The target was the copper chaperone PCu(A)C from Thalassotalea: MKIRFSIAVLLSTFLSFNAFSAELLVSEQYVRETIPGTEISSAYMIITNTSAKAVKLTAVTSSVSERIEMHEHVMTSDMMKMQQVQSIIINAGDNVVLQPHGYHIMIFNLQQPLTANTEISMMLHFDNQPSMKIKVPVKGLNKPAKRHQP

The starting design was a 68-residue helical minibinder: DDEEYIKSLLKTLKKYDPEAYKKVKYDLEYIKDDDKYAIIEQYLAIIIVGDEKTRKRAIKALKEFLKQ

Folding the sequences together gives this model.
Amino acid sequence: MKIRFSIAVLLSTFLSFNAFSAELLVSEQYVRETIPGTEISSAYMIITNTSAKAVKLTAVTSSVSERIEMHEHVMTSDMMKMQQVQSIIINAGDNVVLQPHGYHIMIFNLQQPLTANTEISMMLHFDNQPSMKIKVPVKGLNKPAKRHQP
Amino acid sequence: DDEEYIKSLLKTLKKYDPEAYKKVKYDLEYIKDDDKYAIIEQYLAIIIVGDEKTRKRAIKALKEFLKQ
Repeated sequence: MKIRFSIAVLLSTFLSFNAFSAELLVSEQYVRETIPGTEISSAYMIITNTSAKAVKLTAVTSSVSERIEMHEHVMTSDMMKMQQVQSIIINAGDNVVLQPHGYHIMIFNLQQPLTANTEISMMLHFDNQPSMKIKVPVKGLNKPAKRHQP
Repeated sequence: DDEEYIKSLLKTLKKYDPEAYKKVKYDLEYIKDDDKYAIIEQYLAIIIVGDEKTRKRAIKALKEFLKQ
């Protein structure tokens, strides 16, 4: 006489979690030739995050030094200063540019000078994905630049 | 911005070595060589971020570089 079917079928289909996957691309990386009379250099790059989730760069390591730090230029009042940062966030679908007047990597206590036209390896460490090894060419302290001639 | 950046770097050098500051300020006003400018800028950046030992080394090296 009365047939009633109540089926709760939809609940099981929403418990599937996709594994998180982050894809990072590093480009335009270089490290400067050692500044004369010092054991210090700096490195620059572009980090592009094509994934759907933000990623933090939390450390940079290399066999060339035991002290590698991430820094930022910060304008305070009428003065630029450098300060160490603990991480650099690369938002989902975005990039970050590490450059002389922004975020950059400082390499202290170099065991040997870095020579132009050579290459070092760096390890980039992230909060939510495996570390990434990159090859980083050593560039001379001079830059090819147009002179400012109107 | 490069001007404000360089002025900020020079304030720190002036604090630690007024004689080096005078020479760097003079050279930066008359430098036509982008390579020399880039090297001076990086010495100044190290002087800002370095500890006392690193800063003293960087100032000494900058003074030697400026003799060339």

The target site spanned strands and loops, with nonpolar residues such as Ile35, Ile40 and Met82, the histidines His73 and His101, and the basic Arg32 and Lys139. All structures and effects described here were computed, not measured. Each variant carried substitutions in the binder and was compared with the working design, the best so far. Initially this was the starting design, which had no reliable placement on the target.

## Variant 1: position 41

The p.Glu41Arg variant's predicted affinity decreased, and it was dropped. Neither version of helix 3 docked convincingly, so contacts could not explain the cost of reversing this charge.

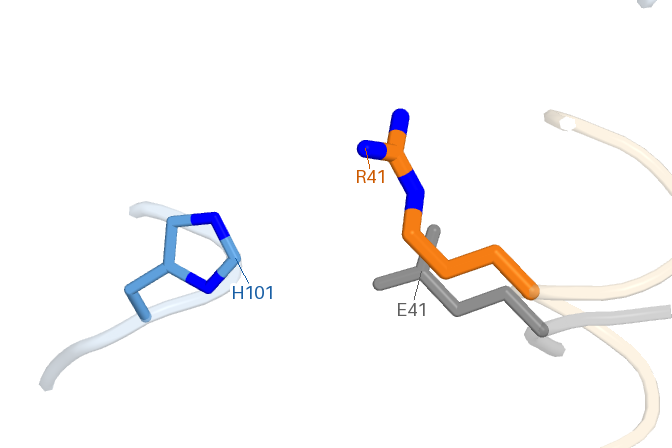
The p.Glu41Arg substitution near target His101, with the old side chain gray, the new one orange and the target blue. Only one of the repeated predictions is pictured each time, with dashes for its possible hydrogen bonds; the discussion ignores those that don't recur across predictions.

## Variant 2: positions 38 and 39

When p.Ala38Glu + p.Ile39Asp was introduced, predicted binding improved, and this became the working design. A defined pose emerged. On helix 3, Glu38 formed salt bridges with target Arg32 and Lys139 and a hydrogen bond with target Tyr30. Asp39 also paired with Arg32 and bonded to the target's Asn142 backbone. Charge complementarity probably helped, though neither substitution was tested alone.

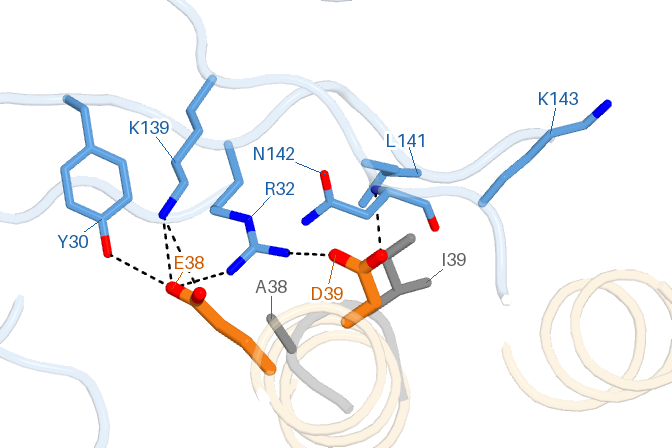
The p.Ala38Glu + p.Ile39Asp pair near target Tyr30, Arg32 and Lys139, with the old binder overlaid on the new pose.

## Variant 3: positions 33 and 46

The modelled interaction of p.Asp33Phe + p.Ile46Trp lost strength against the working design. Loop residue Asp33 had no stable partner, whereas Ile46 had rested against target Ile35 and Ile40. Tryptophan may have been too bulky there, but the pose became uncertain.

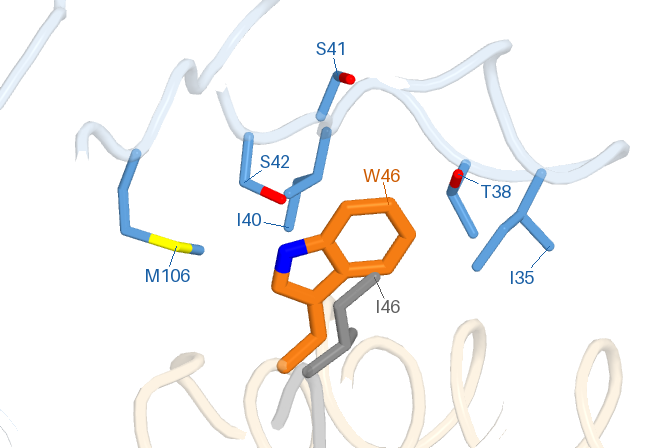
The p.Ile46Trp substitution near target Ile35, Thr38 and Ile40.

## Variant 4: positions 50, 54 and 57

The p.Gly50Val + p.Thr54Phe + p.Arg57Ser variant's predicted affinity was roughly maintained, so the working design stayed. In a shifted pose, Val50 met target Ile40, Phe54 exchanged that partner for target Glu39, and Ser57 remained against target Gly37. Gains elsewhere may have offset losses, including Glu38's salt bridge to target Arg32.

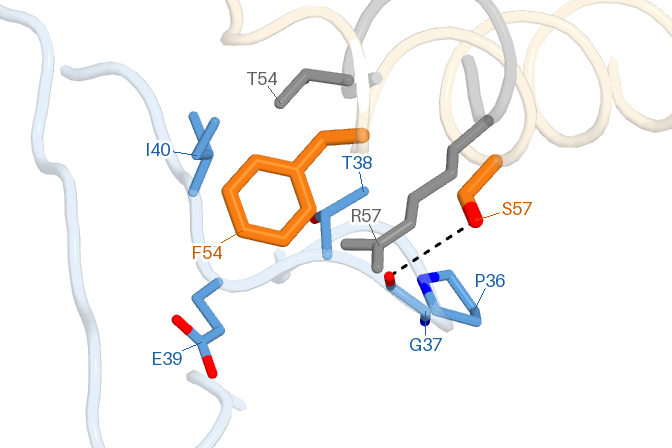
The p.Thr54Phe + p.Arg57Ser pair near target Gly37, Thr38 and Glu39.

## Variant 5: positions 30 and 41

When p.Tyr30Val + p.Glu41Lys was introduced, predicted binding declined. No dependable pose remained. The binder's Tyr30 had made no lasting contact, while Glu41 had touched target Pro100. Together with variant 1, this suggested that position 41 disfavored positive charge.

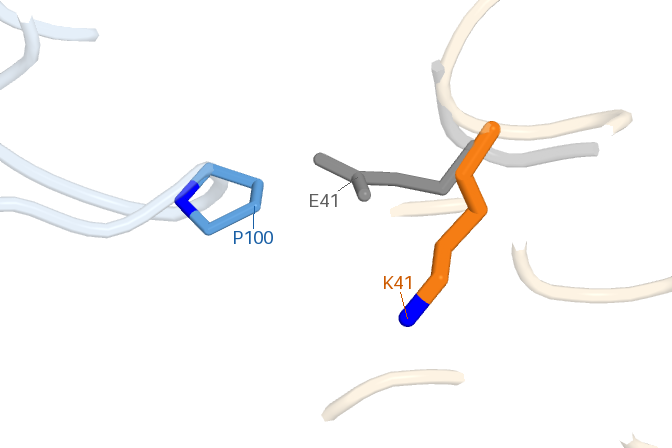
The p.Glu41Lys substitution beside target Pro100.

## Variant 6: positions 2, 8 and 46

The computed interaction of p.Asp2Tyr + p.Ser8Tyr + p.Ile46Met weakened. Asp2 had hydrogen-bonded to target His101, Ser8 had lain against target Met75 and Met80, and Ile46 against target Ile35 and Ile40. Tyrosines might have crowded helix 1, but without a trustworthy pose the cause remained open.

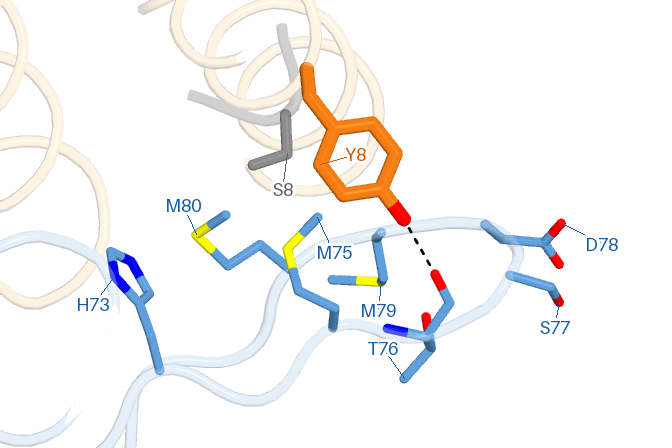
The p.Ser8Tyr substitution near target Met75 and Met80.

## Variant 7: positions 5, 42 and 58

The p.Tyr5Phe + p.Gln42Ile + p.Ala58Leu variant's predicted affinity decreased. Its placement became unclear. Tyr5 had hydrogen-bonded to the target's Pro100 backbone, and Gln42 to the target's Arg32 and Glu33 backbone, while Ala58 only grazed target Thr38. Removing polar groups was a plausible cause.

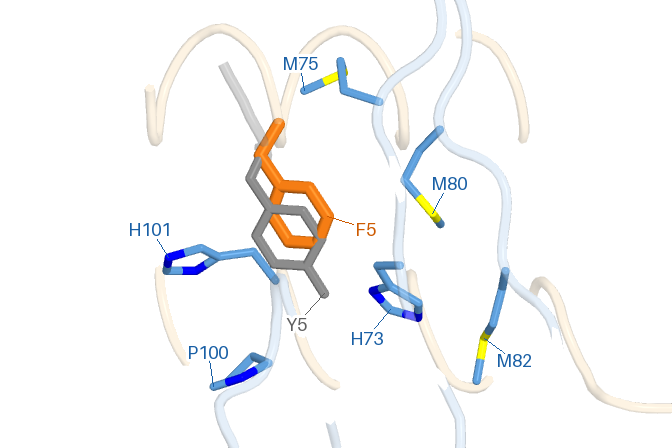
The p.Tyr5Phe substitution near target His73, Pro100 and His101.

## Variant 8: position 8

When p.Ser8Gln was introduced, predicted binding held steady, and it was not kept. The longer side chain retained target Met75 and Met80 and hydrogen-bonded to the target's Met79 backbone. Losses elsewhere, including Val49's contact with target Ile40, perhaps cancelled the gain.

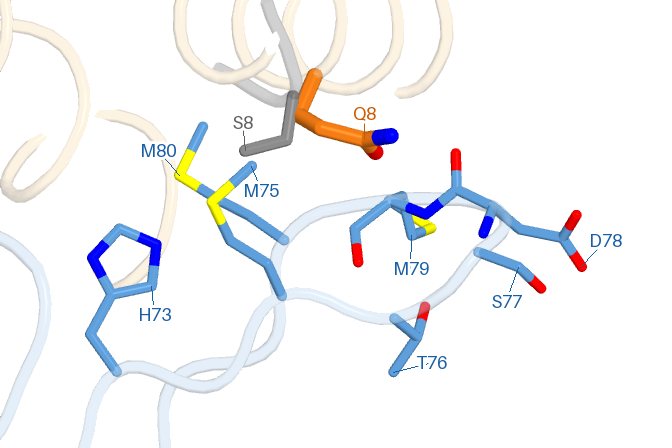
The p.Ser8Gln substitution near target Met75, Met79 and Met80.

## Variant 9: position 49

The modelled interaction of p.Val49Ala kept about the same strength, and valine stayed. Val49 had touched target Ile40, Met82, Met106 and Phe108, whereas alanine reached only Phe108. This broad nonpolar contact apparently mattered less than its extent suggested.

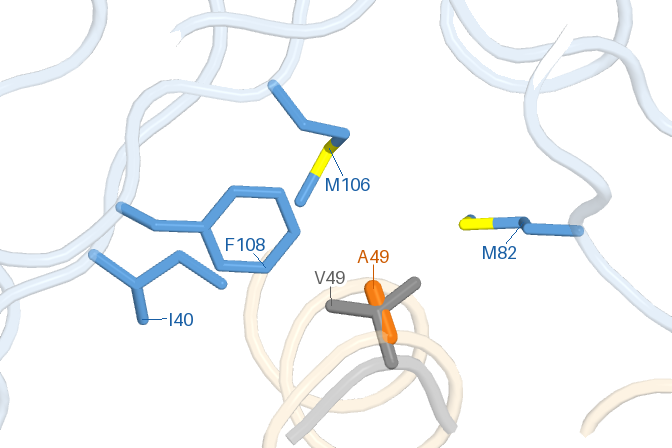
The p.Val49Ala substitution near target Ile40, Met82, Met106 and Phe108.

## Variant 10: positions 35, 48 and 54

The p.Asp35Asn + p.Ile48Ser + p.Thr54Arg variant's predicted affinity fell sharply. It could not be placed reliably. Asp35 and Ile48 had only skimmed the target, while Thr54 had nestled against target Thr38 and Ile40. Arginine may have fitted poorly, or serine may have destabilized helix 3.

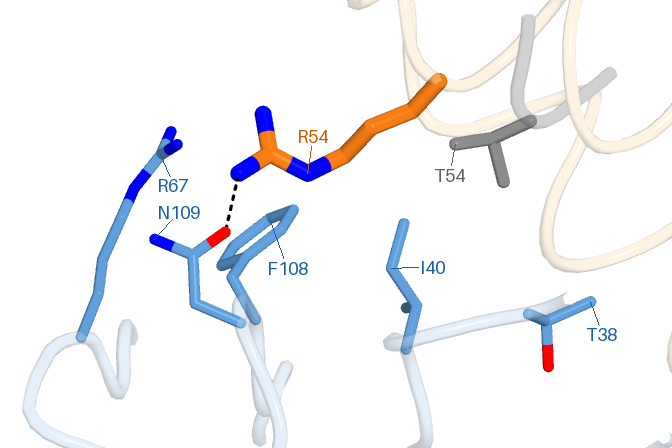
The p.Thr54Arg substitution near target Thr38, Ile40 and Arg67.

## Variant 11: positions 46 and 57

With p.Ile46Val + p.Arg57Trp, predicted binding held steady, and neither was retained. Val46 kept target Ile35 and Ile40 and added Thr38, while Trp57, like arginine, lay against target Gly37. A smaller branched side chain seemed acceptable at position 46.

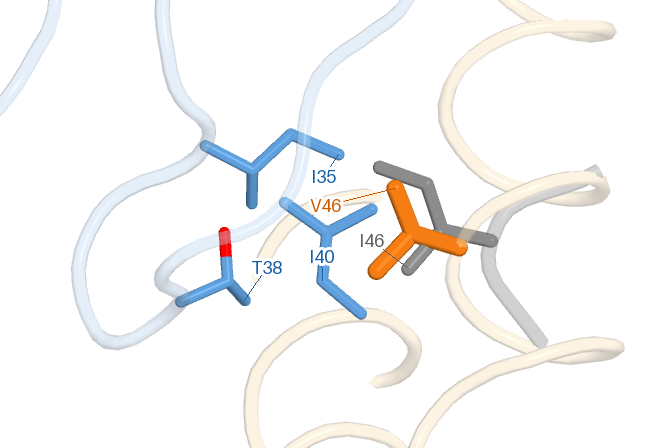
The p.Ile46Val substitution near target Ile35, Thr38 and Ile40.

## Variant 12: positions 35, 39 and 42

The computed interaction of p.Asp35Leu + p.Asp39Leu + p.Gln42Glu roughly matched the working design without replacing it. The pose shifted, and Leu35 met target Lys143. Leu39 gave up the salt bridge to target Arg32, and Glu42 hydrogen-bonded to target Tyr44 instead of Arg32. New contacts apparently compensated for the old.

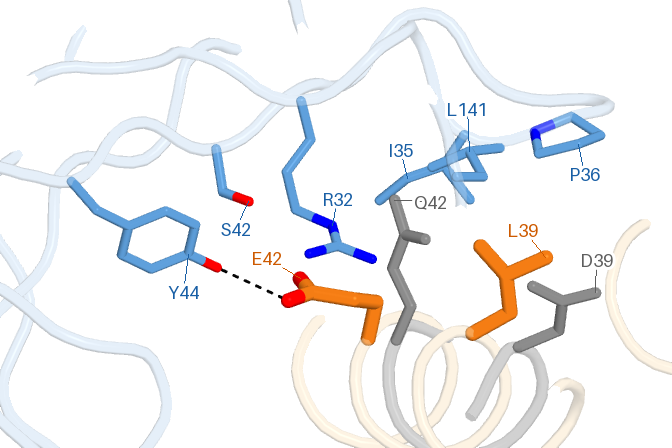
The p.Asp39Leu + p.Gln42Glu pair near target Arg32, Tyr44 and Leu141, with the old binder overlaid on the new pose.

## Variant 13: positions 11, 43 and 45

The p.Lys11Glu + p.Tyr43His + p.Ala45Leu variant's predicted affinity increased greatly, making it the working design. Ala45 had scarcely reached target Met82, whereas leucine pressed against both it and target Met106. His43 retained target Ile35, and Glu11 had no steady partner. Fuller nonpolar packing was a plausible explanation, but no substitution was isolated.

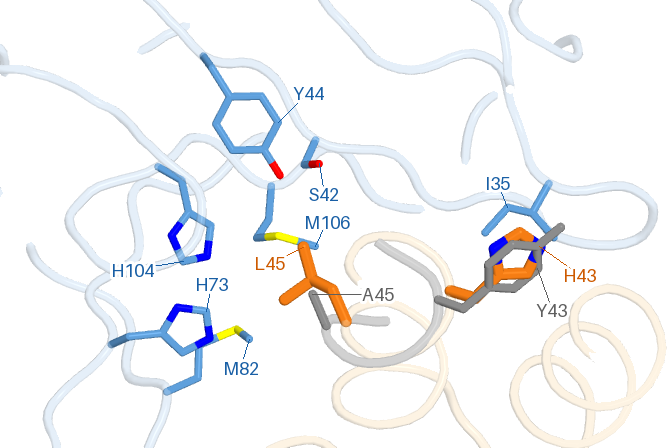
The p.Tyr43His + p.Ala45Leu pair near target Ile35, Met82 and Met106.

## Variant 14: position 9

When p.Leu9Val was introduced, predicted binding declined. Leucine had leaned on target Met80, which valine hardly reached, and Tyr5 lost its bond to the target's Pro100 backbone. Valine's shorter reach or lower helix propensity may have unsettled helix 1.

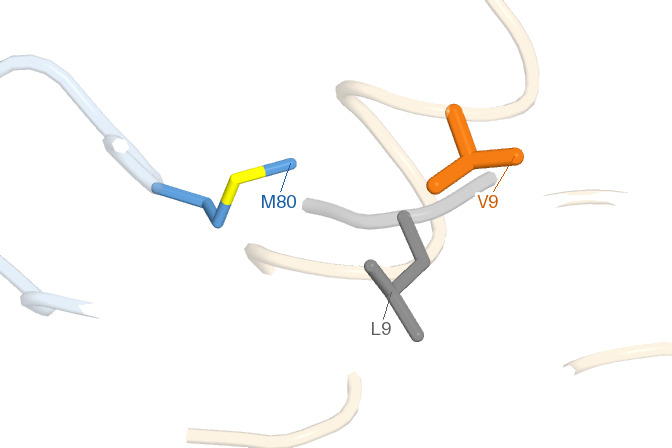
The p.Leu9Val substitution beside target Met80.

## Variant 15: positions 5, 45 and 46

The modelled interaction of p.Tyr5Leu + p.Leu45Ile + p.Ile46Met weakened greatly. No credible pose survived. Tyr5 had engaged target His73 and His101, Leu45 the target methionines, and Ile46 the target isoleucines. Reshaping all three probably spoiled the fit, though their shares could not be separated.

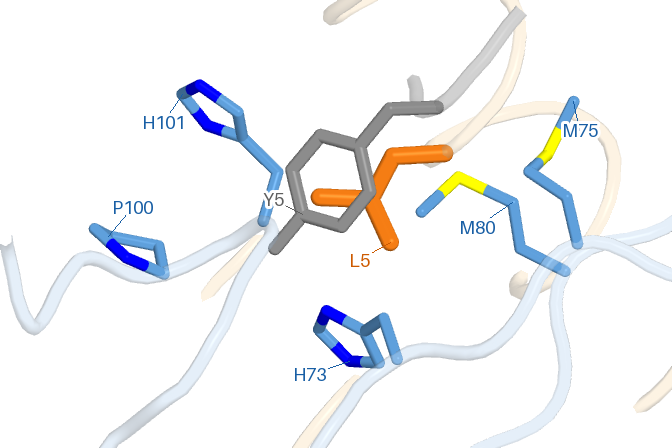
The p.Tyr5Leu substitution near target His73, Pro100 and His101.

## Variant 16: position 32

The p.Lys32Asp variant's predicted affinity rose substantially, and it became the working design. Neither loop residue made steady contact, so the effect appeared indirect, perhaps through net charge. Elsewhere, Glu4 reached target Met75, and Ser8 hydrogen-bonded to the target's His73 and Met80 backbone, while Leu45 lost target Met106.

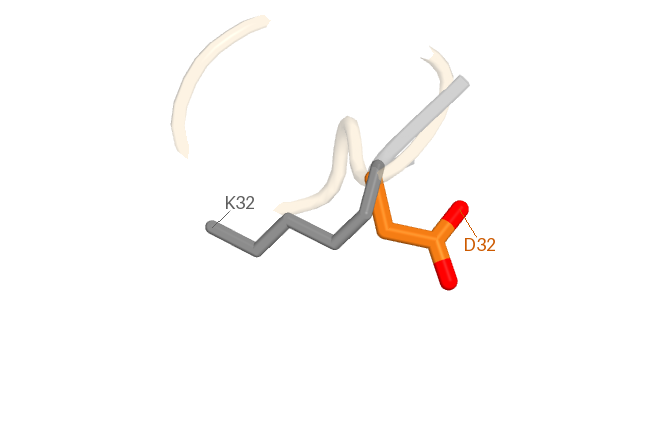
The p.Lys32Asp substitution, with no target residue close enough to draw.

## Variant 17: positions 2, 36 and 65

With p.Asp2Glu + p.Lys36Arg + p.Phe65Tyr, predicted binding held steady, and the working design stayed. These conservative changes were peripheral: Glu2 and Arg36 had no consistent partner, and Tyr65, like phenylalanine, merely brushed target Asn142.

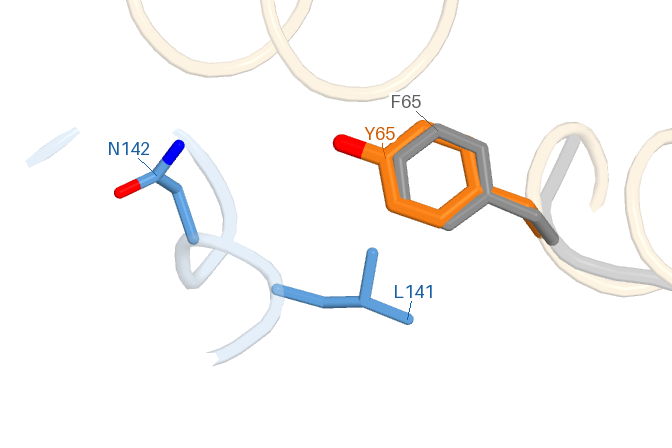
The p.Phe65Tyr substitution near target Leu141 and Asn142.

## Variant 18: position 61

The computed interaction of p.Ala61Gln kept about the same strength, and alanine stayed. From helix 4, glutamine settled against target Ile35 and Pro36, which alanine had only grazed. In a possible trade-off, Ile46 lost target Thr38, and Arg57 lost its bond to the target's Gly37 backbone.

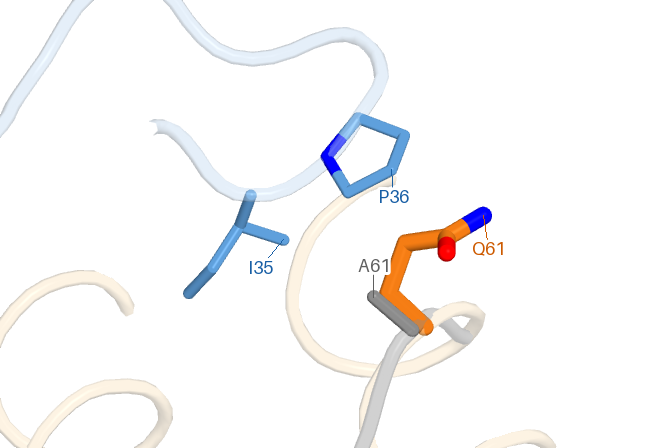
The p.Ala61Gln substitution near target Ile35 and Pro36.

## Variant 19: positions 2, 5 and 58

The p.Asp2Glu + p.Tyr5Glu + p.Ala58Asn variant's predicted affinity decreased steeply. Glu5 kept target His101 but lost His73 and Pro100, and the binder's Ser8 lost its hydrogen bonds to the target. Positions 2 and 58 remained marginal, making the missing aromatic ring the likeliest, though unproven, cause.

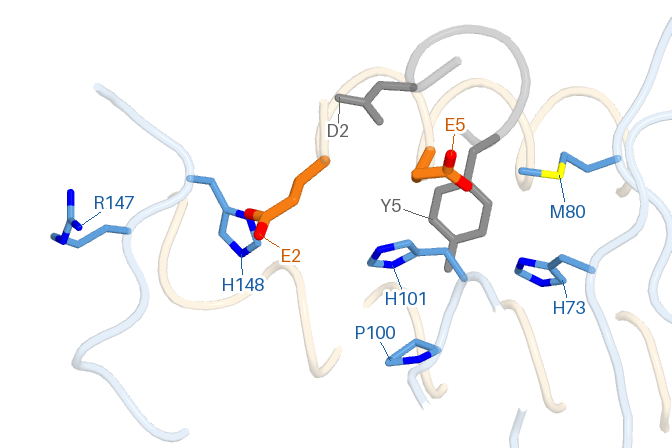
The p.Asp2Glu + p.Tyr5Glu pair near target His73, Pro100, His101 and Arg147.

## The final design and its lessons

The best design was variant 16: DDEEYIKSLLETLKKYDPEAYKKVKYDLEYIDDDDKYEDIEQHLLIIIVGDEKTRKRAIKALKEFLKQ

It carried p.Lys11Glu + p.Lys32Asp + p.Ala38Glu + p.Ile39Asp + p.Tyr43His + p.Ala45Leu, had a confidently modelled interface, and was predicted to bind far better than the start.

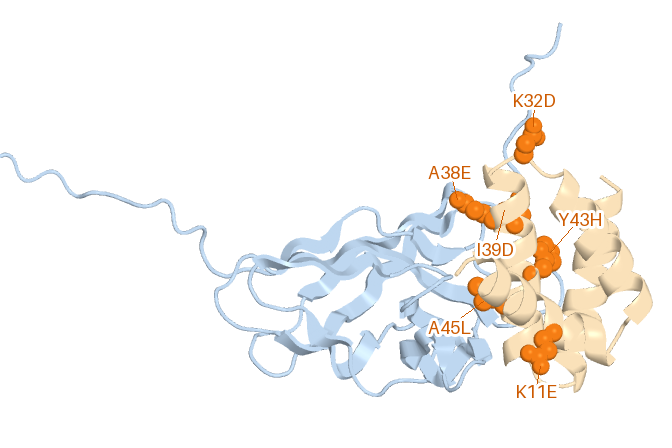
The final complex, with the target pale blue, the binder pale orange and side chains differing from the start as orange spheres.

The predictions favored acidic binder residues at 38 and 39, facing target Lys139 and Arg32, although Asp39 was replaceable alongside other changes. They also favored aspartate over lysine at binder position 32, outside the contact surface. On helix 1, they favored Tyr5 against target His73, Pro100 and His101, a polar serine or glutamine at 8, and leucine over valine at 9.

On helix 3, the preferred pattern was a hydrogen-bonding residue at 42 and isoleucine or valine at 46, against target Ile35 and Ile40. His43 and Leu45 accompanied a large gain, while position 49 tolerated alanine. The predictions argued against positive charge at 41 and, less certainly because the substitutions came in groups, against replacing Tyr5 or putting tryptophan or methionine at 46.